The target is a 3-hydroxyacyl-[acyl-carrier-protein] dehydratase from Eubacteriales.

Target sequence, whose residues carry no prefix: MVPAEDVLTLLPHRAPMLMVDRVLELREDGCTALKNISHSEPCFQGHFPGNPIFPGVLIIEALAQTCALWLNRDGSGMLPIFAGIASASFRRKVQPGDRLTLSARFVSERKGFYTFRTEAAVEGQCACQAELVVCYKDA

Starting antibody Fv, with heavy (HC) and light (LC) chains each numbered sequentially: VH: EVQLVESGGGLVQPGGSLRLSCSASGFSFRYSVLHWVRQVPGKGLVWISFTRLSPGKTAYADSVRGRFIISRDNAKNTLYLEMNNLRGEDTAVYYCARQQFGTIDWGQGTLVTVSS VL: DIQLTQSPDSLAVSLGERATINCKSSQSLLNEVFGKNKLNWYQQRPGQPPRLLIHWASNRVSGVPDRFSGSGFGTDFTLTITSLQAEDVAIYYCQQTRTRTRTFGQGTKLEIK

All structures and outcomes below are computed by a structural model, and are plausible predictions that no experiment has verified.

The first candidate combines HC R98T and HC F101I, both in CDR-H3, and is far less likely to bind than the starting design, by the model. HC R98 forms a salt bridge with E28, while HC F101 lies against L26, W70 and R73 and shares a backbone hydrogen bond with R73. Threonine lacks the charge and isoleucine the flat ring, but the candidate has no reliable pose, and neither loss can be singled out.

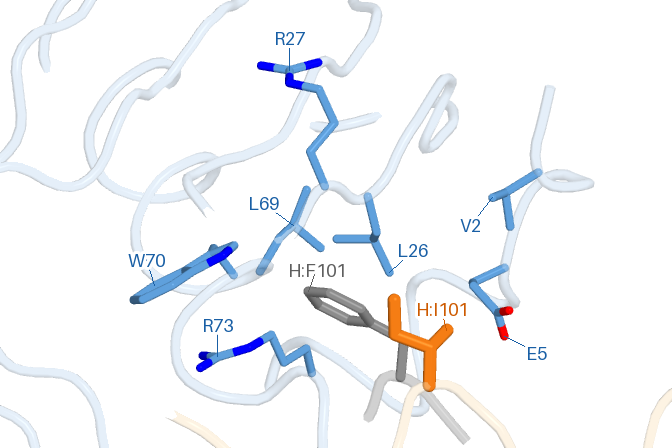
HC F101I near L26, W70 and R73, with the old side chain gray, the new one orange and target residues blue. Throughout, dashed lines are the polar contacts of just the one model drawn; the discussion ignores those that don't recur across predictions.

For HC L53R with LC W56R, the predicted effect is strongly negative. HC L53, in CDR-H2, only grazes R73, F106 and Y114, and its replacement gains a salt bridge with E109. In CDR-L2, arginine keeps the tryptophan's contact and hydrogen bond with T9 but loses G77. Hydrogen bonds from HC S54 to E109 and from HC Y31 to R73 also disappear, so the new ion pair may cost more than it supplies.

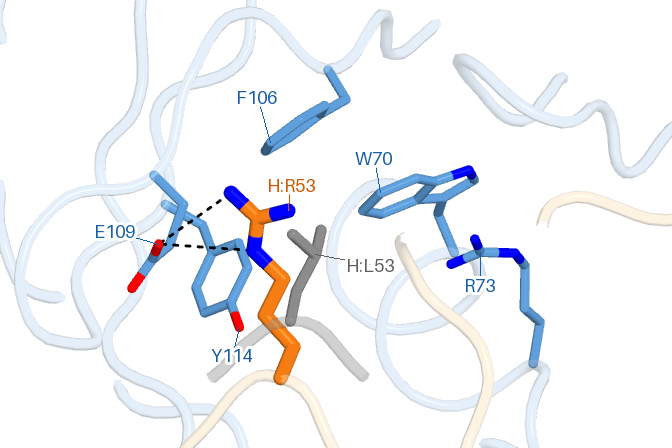
HC L53R among W70, R73, F106, E109 and Y114.

Pairing HC Q99E with HC F101Y is heavily disfavored by the calculation. HC Q99 rests against D74 and hydrogen-bonds to its backbone. Glutamate would bring a negative charge beside that aspartate and remove an amide donor, while tyrosine adds a hydroxyl to the ring near L26 and W70. Repulsion is a reasonable suspicion, but no dependable pose emerges and the substitutions are not separated.

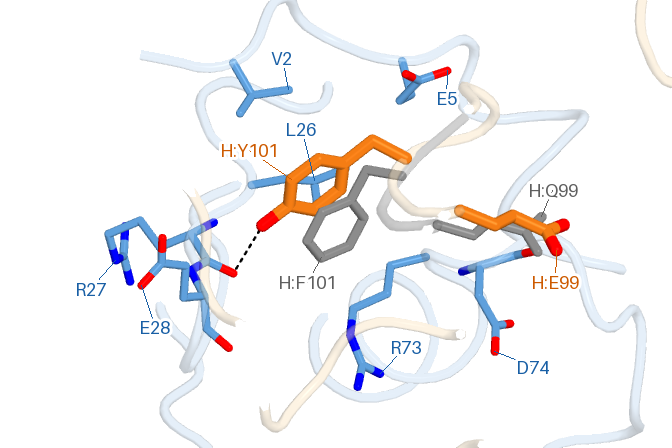
HC Q99E and HC F101Y near L26, R73 and D74.

A candidate carrying LC W56N and LC R102K is less likely to bind, by the model. The broad indole of LC W56 covers T9 and G77, whereas the small asparagine only brushes T9, and LC F34 also loses T9 and L10. Position 102, in CDR-L3, makes no lasting contact with either side chain. Lost packing is the visible change, although an indirect effect of the lysine remains possible.

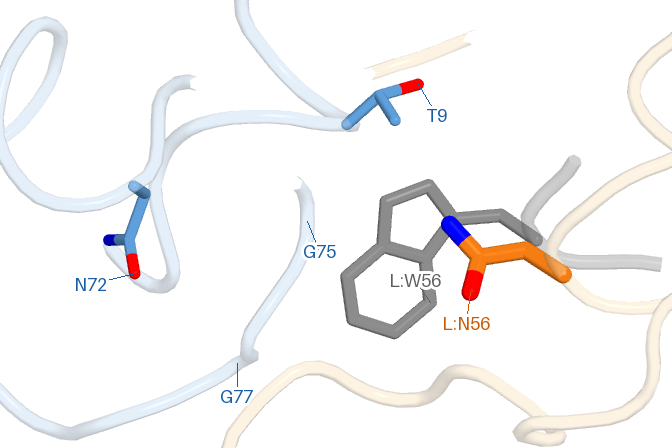
LC W56N beside T9, N72, G75 and G77.

The calculation strongly disfavors HC G102S together with LC K36I. HC G102 lies at the fringe of R73, and LC K36, in CDR-L1, at the fringe of L8, T9 and R14. The candidate cannot be placed with confidence, which such faint contacts do not explain. Either substitution might disturb the shape of its loop.

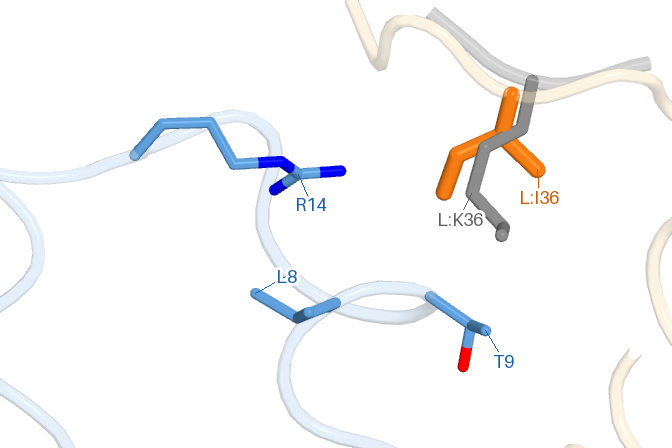
LC K36I near L8, T9 and R14.

With HC S54G and HC Q100L, the predicted effect is positive, and this candidate replaces the starting design as the incumbent. Glycine gives up the serine's hydrogen bond to E109 but keeps the backbone bond to Y114. In CDR-H3, where glutamine leaned on R73, leucine reaches L26, R27 and E28, and a nonpolar side chain plausibly suits L26 and the aliphatic stems of its neighbors. HC S32 also takes over from HC S28 against E28. The gain belongs to the pair, and both are carried forward.

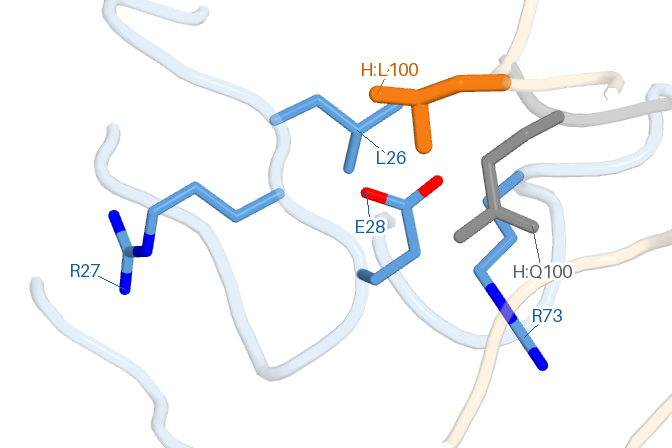
HC Q100L with L26, R27, E28 and R73.

HC F101Y, now made alone, is favored by the calculation and joins the incumbent. In this background the phenylalanine sits against V2, D6, L10 and L26. Tyrosine retains D6, L10 and the backbone bond with R73, exchanges V2 and L26 for G75, and adds hydrogen bonds to D6 and T9. Its hydroxyl appears to find polar partners on the target's N-terminal helix while the ring stays packed. The earlier setback with this tyrosine may therefore reflect HC Q99E or the different background.

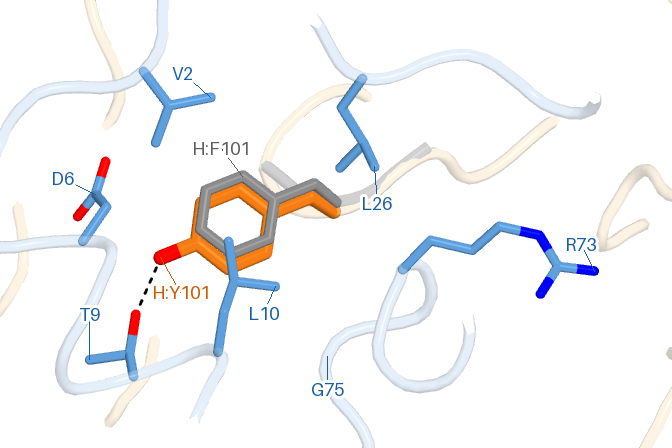
HC F101Y among D6, T9, L10, R73 and G75.

LC F34L makes the design much less likely to bind, by the model. This CDR-L1 phenylalanine spans T9, L10, L11, P12 and G77. Leucine gains a backbone hydrogen bond to R14 but loses L10 and G77, and LC W56 slips off G77 too. The aromatic ring seems to bridge the helix and the G77 loop in a way that a smaller hydrophobic group cannot.

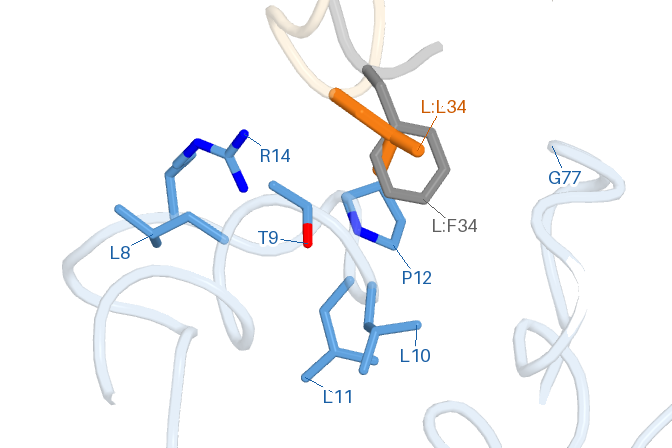
LC F34L against T9, L10, L11, P12, R14 and G77.

The calculation is essentially indifferent to LC K36R, so the incumbent keeps its lysine. Both side chains touch T9, and arginine brings its positive charge close to R14 without evident penalty. This peripheral site apparently accepts either long basic residue.

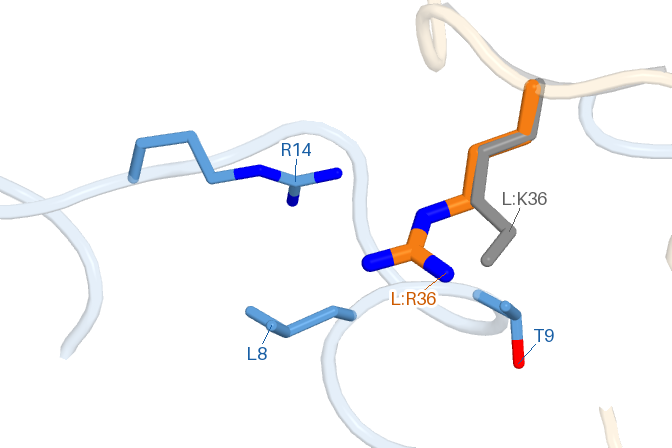
LC K36R beside L8, T9 and R14.

For HC F27Y, in CDR-H1, the predicted effect is sharply negative. Phenylalanine hardly reaches E28, and tyrosine makes no persistent contact, so direct interactions explain little. Nearby, HC Y31 replaces HC S32 against E28, and HC L100 loses R27 and E28. The added hydroxyl may unsettle a ring that supports the loops from within the antibody.

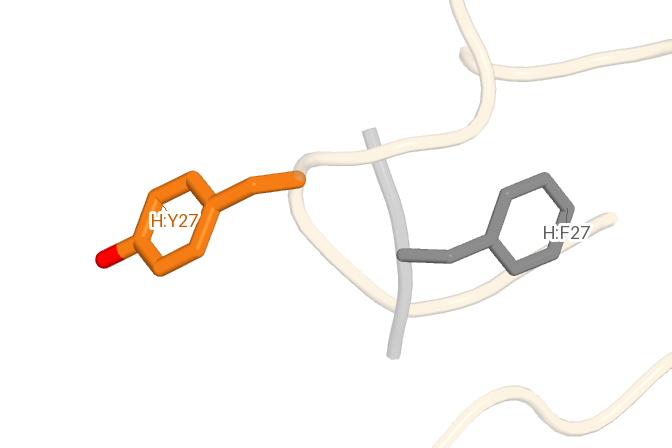
HC F27Y, with the old binder overlaid on the new pose and no target residue near enough to draw.

HC P55D leaves the design about as likely to bind, by the model, and is not retained. The CDR-H2 proline rests on M78 and Y136, whereas aspartate has no stable partner. The salt bridge from HC K57 to E109 and the contact of LC W56 with G77 also go. That these losses cost so little suggests that the tip of CDR-H2 contributes only modestly.

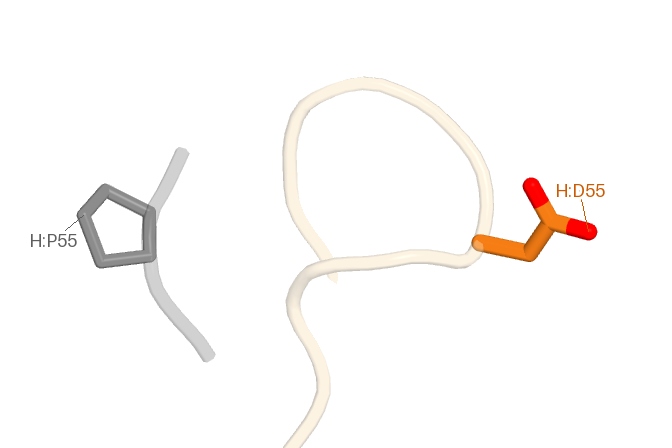
HC P55D, with the old binder superimposed on the new pose and no target residue within drawing range.

LC N31D, in CDR-L1, is strongly disfavored by the calculation. Asparagine hydrogen-bonds to the backbone of G77, which aspartate merely skims. Although similar in shape, a carboxylate cannot donate a hydrogen bond as the amide does, and this probably matters here. LC K38 picks up a bond to the G77 backbone, but HC S32 loses E28, HC L100 loses R27 and the HC K57 salt bridge breaks.

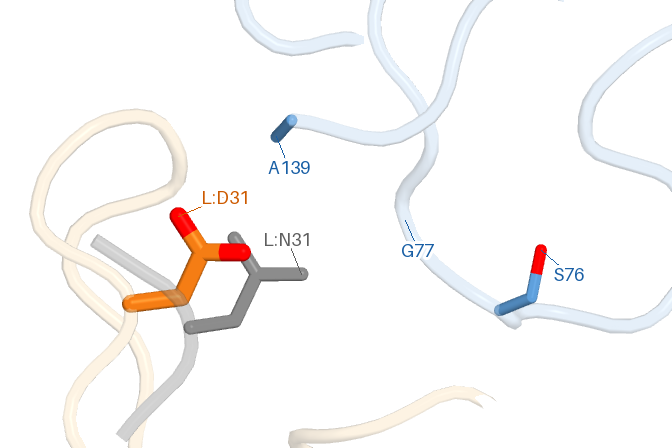
LC N31D near S76, G77 and A139.

The predicted effect of HC F27Q is large and negative. Glutamine, like tyrosine, lacks even the phenylalanine's faint contact with E28. HC L100 again leaves R27 and E28, while HC S32 trades packing against E28 for a hydrogen bond. Since an aromatic and a flexible polar replacement produce similar shifts, the position seems to need a nonpolar ring for structural support.

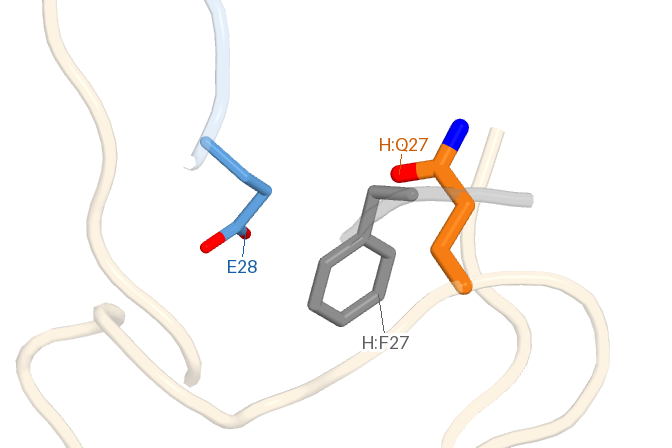
HC F27Q with E28.

Combining HC P55D with LC F34L yields a candidate far less likely to bind, by the model. It removes the proline from M78 and Y136 and the ring from the surface around L10, P12 and G77, and no trustworthy pose results. The aspartate alone is neutral and the leucine alone is very costly, so LC F34L is probably the main cause.

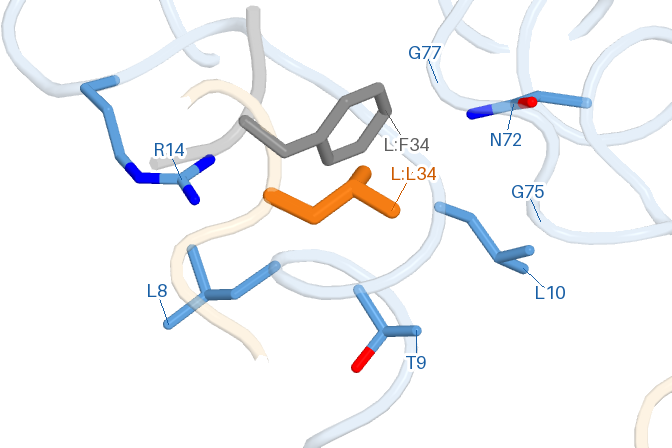
LC F34L near T9, L10, R14 and G77.

The best design overall carries HC S54G, HC Q100L and HC F101Y. It is favored over the start by the calculation, and its modelled interface is confident.

Its sequence is: VH: EVQLVESGGGLVQPGGSLRLSCSASGFSFRYSVLHWVRQVPGKGLVWISFTRLGPGKTAYADSVRGRFIISRDNAKNTLYLEMNNLRGEDTAVYYCARQLYGTIDWGQGTLVTVSS VL: DIQLTQSPDSLAVSLGERATINCKSSQSLLNEVFGKNKLNWYQQRPGQPPRLLIHWASNRVSGVPDRFSGSGFGTDFTLTITSLQAEDVAIYYCQQTRTRTRTFGQGTKLEIK

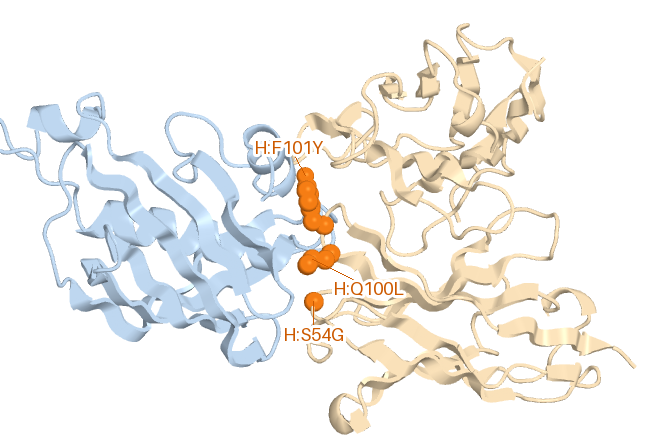
The final complex, with the target pale blue, the binder pale orange and side chains that differ from the start as orange spheres.

Against this target, the predictions favor a binder that grips both the helix around D6 to L10 and the loop from R73 to G77. The clearest preferences are tyrosine at HC 101, to pack and hydrogen-bond along the helix, phenylalanine at LC 34, to bridge helix and loop, and an amide at LC 31 for the G77 backbone. HC F27 appears to support the interface indirectly. Leucine at HC 100, against L26 to E28, is favored together with glycine at HC 54. Arginine at HC 98 for E28, glutamine at HC 99 for D74 and tryptophan at LC 56 for T9 and G77 are worth keeping, although they are altered only in pairs. LC 36 tolerates arginine and HC 55 tolerates aspartate, without gain. The predictions argue against shrinking the interface aromatics, adding polarity at HC 27, placing acidic side chains against D74 or G77, and assuming that a new salt bridge makes a better design.